# Shaping a minibinder against a Bacillales acetyltransferase

The target is an acetyltransferase from Bacillales, or possibly one domain of it.

Target sequence: MMKKKFLYELYLSIFNHLFNHLPSYTFRHFLYKRVGKMKIGNKTNIQMGMKIYKPWGIEVGRNTVINNNVVLDGRGKLLIGDNVNISPYVKIYTAEHDVNGSLFDYVEAMVRIEDYAWVSTGSIVLPGVTIGKGAVVASGAVVSKDVDPFTIVGGVPAKKIGTRSTNLNYSLNYRKYFH

The binding site lies mostly on the target's strands and loops, where nonpolar patches sit among charged side chains. The binder is a 68-residue minibinder built from strands and helices.

Starting binder: SAKRYYLLIVEEPDGSLGIYLTNDEDAAERIRAEGNVVFVRVLDEDQFEEFVRQRGKDPEEAKRRLDQ

Structure prediction before any mutation:
Amino acid sequence: MMKKKFLYELYLSIFNHLFNHLPSYTFRHFLYKRVGKMKIGNKTNIQMGMKIYKPWGIEVGRNTVINNNVVLDGRGKLLIGDNVNISPYVKIYTAEHDVNGSLFDYVEAMVRIEDYAWVSTGSIVLPGVTIGKGAVVASGAVVSKDVDPFTIVGGVPAKKIGTRSTNLNYSLNYRKYFH
Amino acid sequence: SAKRYYLLIVEEPDGSLGIYLTNDEDAAERIRAEGNVVFVRVLDEDQFEEFVRQRGKDPEEAKRRLDQ
Repeated sequence: MMKKKFLYELYLSIFNHLFNHLPSYTFRHFLYKRVGKMKIGNKTNIQMGMKIYKPWGIEVGRNTVINNNVVLDGRGKLLIGDNVNISPYVKIYTAEHDVNGSLFDYVEAMVRIEDYAWVSTGSIVLPGVTIGKGAVVASGAVVSKDVDPFTIVGGVPAKKIGTRSTNLNYSLNYRKYFH
Repeated sequence: SAKRYYLLIVEEPDGSLGIYLTNDEDAAERIRAEGNVVFVRVLDEDQFEEFVRQRGKDPEEAKRRLDQ
């Protein structure tokens, strides 16, 4: 009998097909916090269209923006800090199958996105990666290893292409330094 | 000569990622056709070696396995 698998699949379906399309931002956040048991800090905005796995394994800090159509995976634990910008269509996974050496290996590995990090449109963050404080991931990058603080990475696989100023005195209502 | 490698990132039915690396274009096309592919990129040899290294594997062993 697969009652636990059925209930989990139903739960995911409700989150990923109903809750994520509710136009009321306040009600949507309430459901993520209370039903999903997701930890969400004050003044954090999670926009519509998010796809989520194991929301109780996800923590998001304060003043963070998670834009539309992002994928967040809490199965290996996902910790997102304060003042983080996650741009549209970013996918963050904490669980993977290692297909190059085994058919059934399942690996969960924590992802941590530190304060002031900026993960740009369409990037993919692989399990086990830490994106350091103030780091920038350029659009379309595939991040497969840790990113040092205040480092700009890009490409596939992501590699260092620059550094970012350590003077991070911007707010979400202020024009971004990187545009 | 210039070798070509294919990186495919597939979302499995349980939502986890399958990460596929191959030098076989027909295998890559089969994965594209059968899987829920979220990312595909053709890599040159330097990018392939760097990706393998970043994932904690030996690039030369990976090449040997792909060559049979």

Every structure here is computed, and every statement about binding comes from a prediction of the interface rather than a measurement.

At the start, binder Leu17 in strand 2 pairs its backbone with target Ala95 and His97. Binder Phe39 rests on target Ile124, Val142 and Val156, while binder Glu11 and Arg55 form salt bridges with target Lys51 and Glu96, respectively. Each step alters the running best and is compared with it.

## Step 1: Q54S

Q54S is likely an improvement. In helix 2, binder Gln54 hydrogen-bonds to target Ser144 and the backbone of Ala158, and lies against Lys145 and Pro157. Serine gives up Pro157 and Ala158 but keeps Lys145 and the bond to Ser144, now nestling against that residue.

Nearby, binder Glu50 gains a salt bridge with target Lys145. A shorter polar side chain may let the helix settle more comfortably against this loop. Q54S is carried forward.

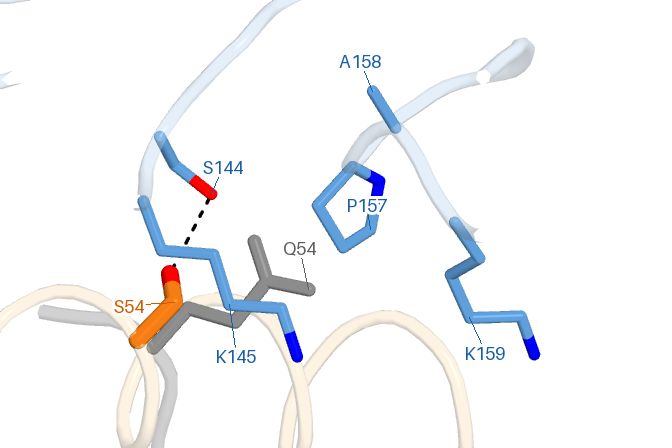
Q54S beside target Ser144, Lys145, Pro157 and Ala158, with the old side chain gray, the new one orange and target residues blue. Each close-up shows one of several predicted models, with close polar atoms joined by dashes; only those that persist from model to model count as bonds in the text.

## Step 2: Y20F

The modelled interface after Y20F is plausibly more stable. In the running best, binder Tyr20 in strand 2 has no lasting contact with the target. Phenylalanine lies against target Val99 and Asn100, perhaps because a ring without a hydroxyl is easier to bury.

The gain comes despite losses elsewhere, including the salt bridge from binder Lys57 to target Asp98. Y20F is kept.

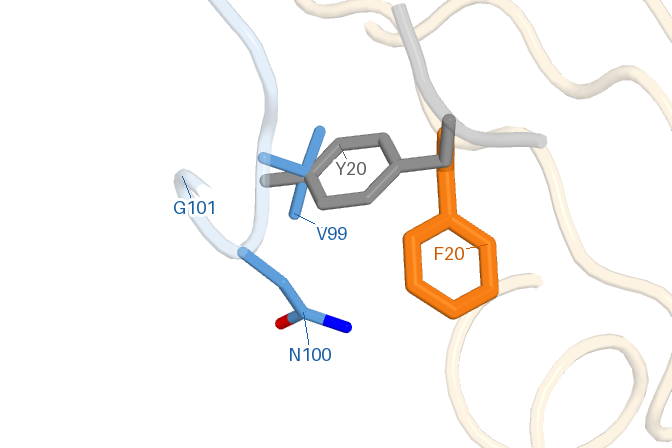
Y20F beside target Val99, Asn100 and Gly101.

## Step 3: V10L

Relative to the running best, V10L is predicted to bind better. Binder Val10 in strand 1 rests on target Val99, whereas leucine only grazes it, so the local contact does not explain the gain.

The effect may be indirect, since neighboring binder Glu11 now presses against target Tyr93 and hydrogen-bonds to it. V10L joins the running best.

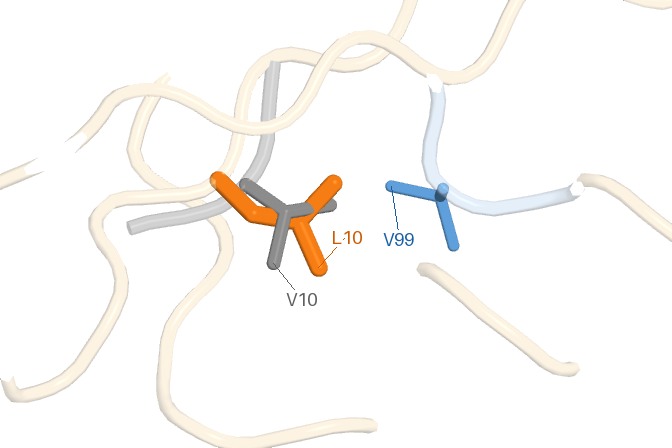
V10L beside target Val99.

## Step 4: D14Y

Introducing D14Y into the binder lowers its predicted affinity. Binder Asp14 sits in a loop and holds target Arg75 through a salt bridge and a backbone hydrogen bond. Tyrosine turns instead toward target Tyr8, Glu9 and Leu12, hydrogen-bonding to Glu9.

Binder Glu11 and Glu12 also lose their hydrogen bonds to target Tyr93 and His97. The new contacts apparently cannot repay the loss of these polar pairings. Asp14 stays.

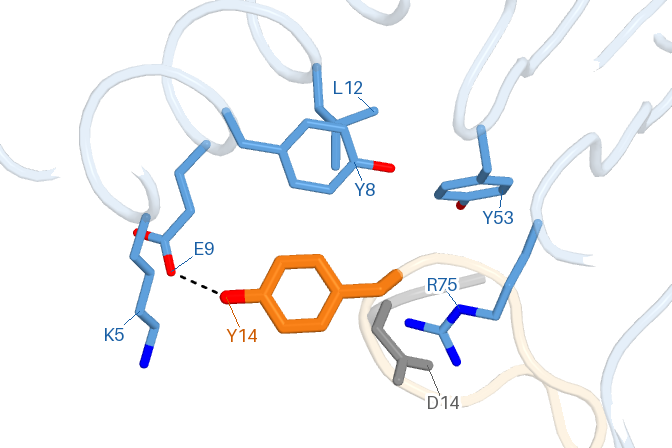
D14Y among target Tyr8, Glu9, Leu12 and Arg75.

## Step 5: F51L

The binder with F51L roughly matches the running best in predicted binding. Binder Phe51 in helix 2 touches target Phe104, Leu126, Ser144 and Pro157, while leucine reaches only Pro157.

The lost packing seems to cost little, a reminder that a contact need not contribute much energy. With no gain on offer, Phe51 remains.

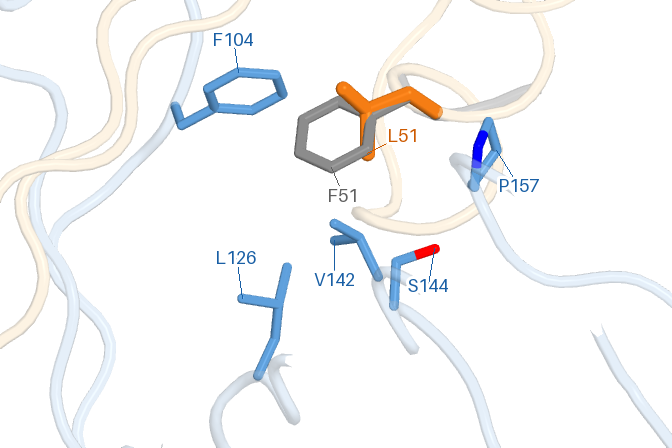
F51L among target Phe104, Leu126, Ser144 and Pro157.

## Step 6: R41I

R41I is likely a large setback. At this binder position in strand 3, both arginine and isoleucine touch target Val156, although binder Leu43 loses its own contact with that valine.

So small a change hardly explains the size of the drop. Removing a charge or adding a branch near the backbone might disturb the strand, but that is conjecture. Arg41 is retained.

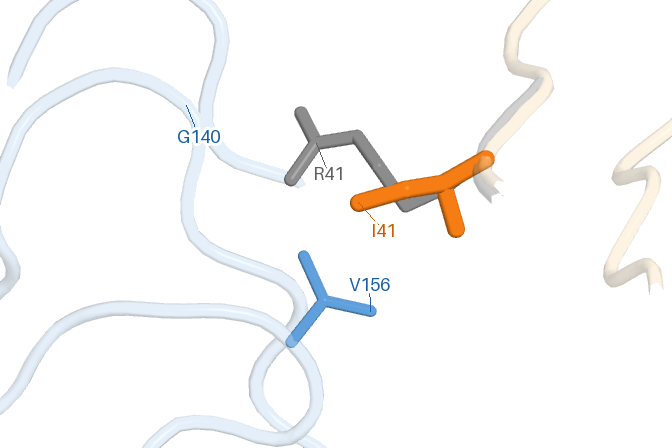
R41I beside target Gly140 and Val156.

## Step 7: R55Y

After R55Y, the modelled interface is plausibly far less stable. Binder Arg55 in helix 2 forms a salt bridge with target Glu96, lies along Phe104 and Leu126, and hydrogen-bonds to the backbone of Pro127 and Ser144.

Tyrosine still touches target Phe104 and hydrogen-bonds to Glu96, but the salt bridge, backbone bonds and Leu126 contact disappear. A neutral hydroxyl probably cannot replace arginine's charged, donor-rich tip. The substitution is dropped.

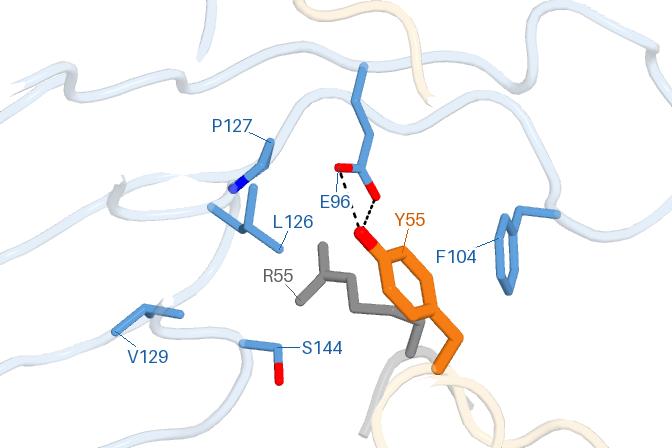
R55Y among target Glu96, Phe104, Leu126, Pro127 and Ser144.

## Step 8: E11Y

Compared with the running best, E11Y is expected to bind far worse. Binder Glu11 in strand 1 pairs with target Lys51 and hydrogen-bonds to Tyr53 and Tyr93. Of these partners, tyrosine keeps only Tyr53, and binder Val38 also parts from target Lys91.

A carboxylate seems well suited here because it can balance the lysine's charge while accepting hydrogen bonds from the tyrosines. Glu11 stays.

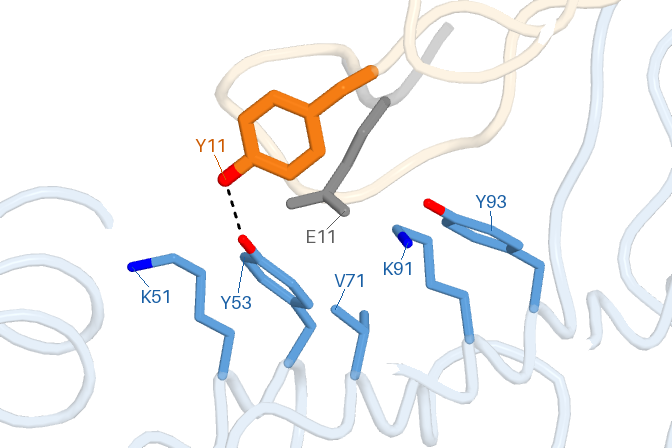
E11Y among target Lys51, Tyr53, Lys91 and Tyr93.

## Step 9: F51M and R55F

Introducing F51M and R55F together sharply lowers predicted affinity. In helix 2, binder Met51 touches target Val156 and Pro157, giving up Phe104, Leu126 and Ser144. Binder Phe55 preserves arginine's packing against target Phe104 and Leu126 but none of its polar bonds.

The earlier results for F51L and R55Y suggest that losing arginine matters more, though this step cannot separate the substitutions. Neither is kept.

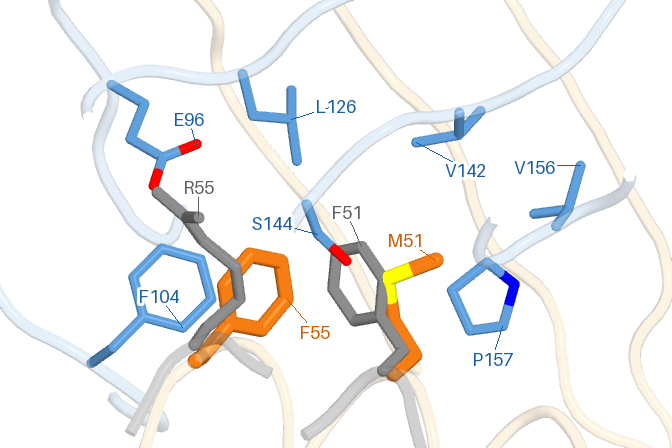
F51M and R55F among target Glu96, Phe104, Leu126, Val156 and Pro157.

## Step 10: R55K

The binder with R55K is predicted to underperform the running best. Lysine preserves the salt bridge to target Glu96 and the contact with Phe104, but loses Leu126 and the backbone bonds to Pro127 and Ser144.

The penalty is milder than with tyrosine, which suggests that charge supplies part of arginine's value, with its shape and hydrogen bonding adding more. Binder Arg55 remains.

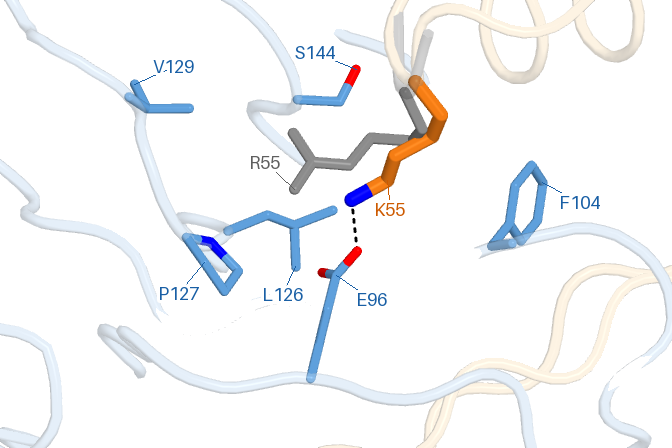
R55K among target Glu96, Phe104, Leu126, Pro127 and Ser144.

## Step 11: I9L and P13E

Together, I9L and P13E are likely an improvement. Binder Leu9 in strand 1 covers target Ile124 and Val142, just as isoleucine does. In the following loop, binder Pro13 only brushes target Tyr53, and glutamate is similarly peripheral to Leu12 and Tyr53.

The contacts offer no clear explanation, and neither substitution can be credited alone. Both are carried forward.

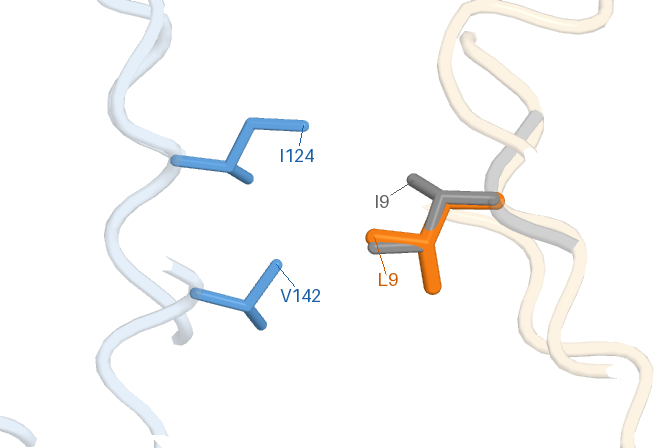
I9L beside target Ile124 and Val142.

## Step 12: D14V and G18K

With D14V and G18K, the computed interface is plausibly much less stable. Binder Val14 still touches target Arg75 but loses the salt bridge and backbone hydrogen bond. In strand 2, binder Lys18 leans on target His97 and Val99, which glycine scarcely reaches, while binder Leu17 loses target Leu126.

Weakening the link to Arg75 echoes D14Y, but lysine might also crowd the paired strand, so the cause is unresolved. Both substitutions are discarded.

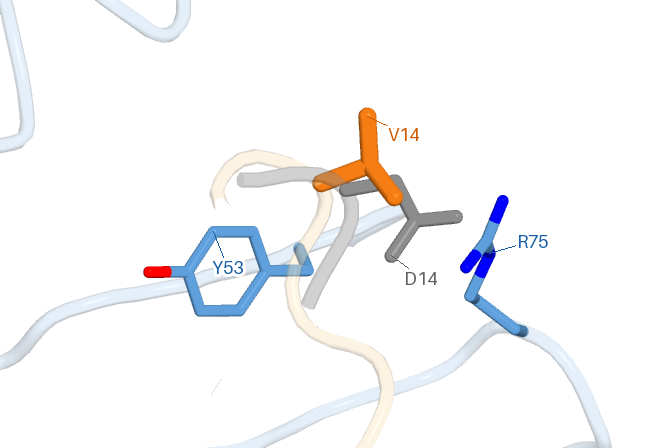
D14V beside target Tyr53 and Arg75.

## Step 13: A62V

Relative to the running best, A62V is expected to bind about the same. In helix 3, binder Ala62 hardly reaches target Leu103, whereas valine sits against it.

Meanwhile, binder Leu21 loses that same leucine, and binder Ser54 loses target Lys145. The gain and losses may simply cancel. Ala62 stays.

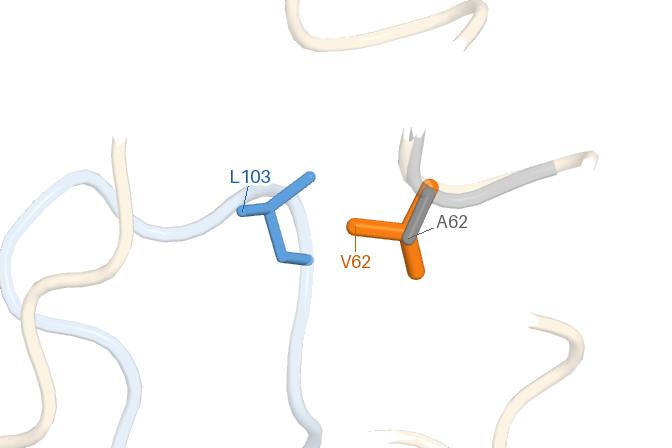
A62V beside target Leu103.

## Step 14: V38L and Q47L

Introducing V38L and Q47L lowers the binder's computed affinity. In strand 3, binder Leu38 keeps valine's contact with target Lys91 and adds Tyr93. In helix 2, binder Leu47 trades glutamine's hydrogen bond to the backbone of target Val156 for packing against Pro157.

Leaving that backbone without its partner could be costly, as could extra bulk near Tyr93. Neither substitution is tested alone, and neither is kept.

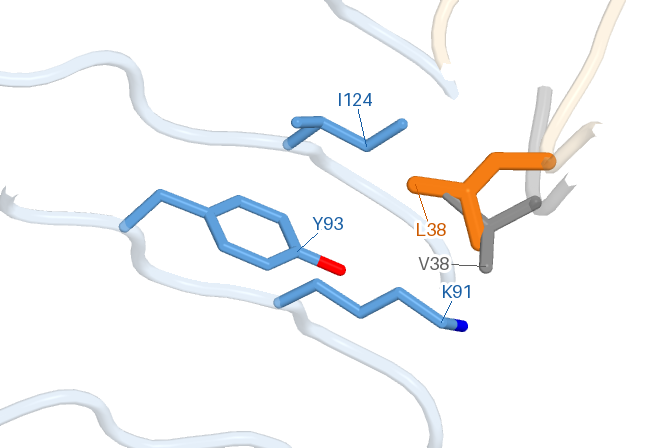
V38L beside target Lys91, Tyr93 and Ile124.

## Step 15: G15Y and L43Y

The binder with G15Y and L43Y is predicted to fall far short of the running best. Binder Gly15 in strand 2 only skims the target, whereas tyrosine lies against target Lys51, Tyr53 and Val71. In strand 3, binder Tyr43 keeps leucine's contact with target Val156 and adds Pro157.

Binder Glu11 loses target Lys51 and Tyr53 and pairs with Lys91 instead. The ring at position 15 may displace it, although a contribution from L43Y cannot be excluded. Both are dropped.

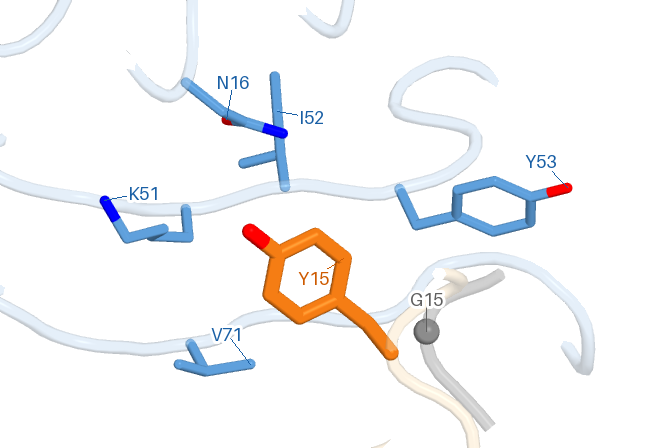
G15Y among target Lys51, Tyr53 and Val71.

## The resulting binder

The best design carries I9L, V10L, P13E, Y20F and Q54S. It is predicted to bind far better than the start, and its interface is modelled with confidence.

Final binder: SAKRYYLLLLEEEDGSLGIFLTNDEDAAERIRAEGNVVFVRVLDEDQFEEFVRSRGKDPEEAKRRLDQ

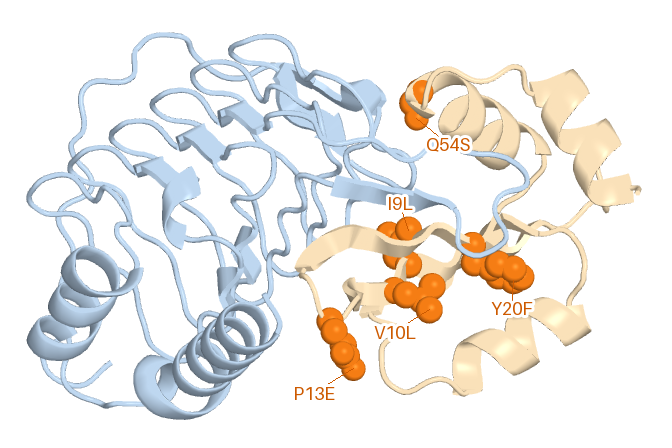
The final complex, with the target pale blue, the binder pale orange and side chains that differ from the start as orange spheres.

## What this target wants

The predictions favor specific charge pairs: binder Glu11 with target Lys51, binder Asp14 with target Arg75, and binder Arg55 with target Glu96. Even lysine falls short at position 55. They also favor keeping binder Arg41, for reasons the contacts leave unclear.

Around these anchors, the favored binder pairs the backbone of Leu17 and Ile19 with target Ala95, His97 and Val99, and covers target Ile124 and Val142 with nonpolar Leu9 and Phe39. Leucine is preferred at binder position 10, phenylalanine at 20 and a small, polar serine at 54. Positions 51 and 62 tolerate modest nonpolar swaps.

The predictions discourage trading charged anchors for aromatic or aliphatic side chains. More tentatively, because the evidence comes from paired substitutions, they favor keeping glycine at binder positions 15 and 18 and a hydrogen-bonding side chain at 47. On this surface, extra packing is best avoided when it breaks an established polar partnership.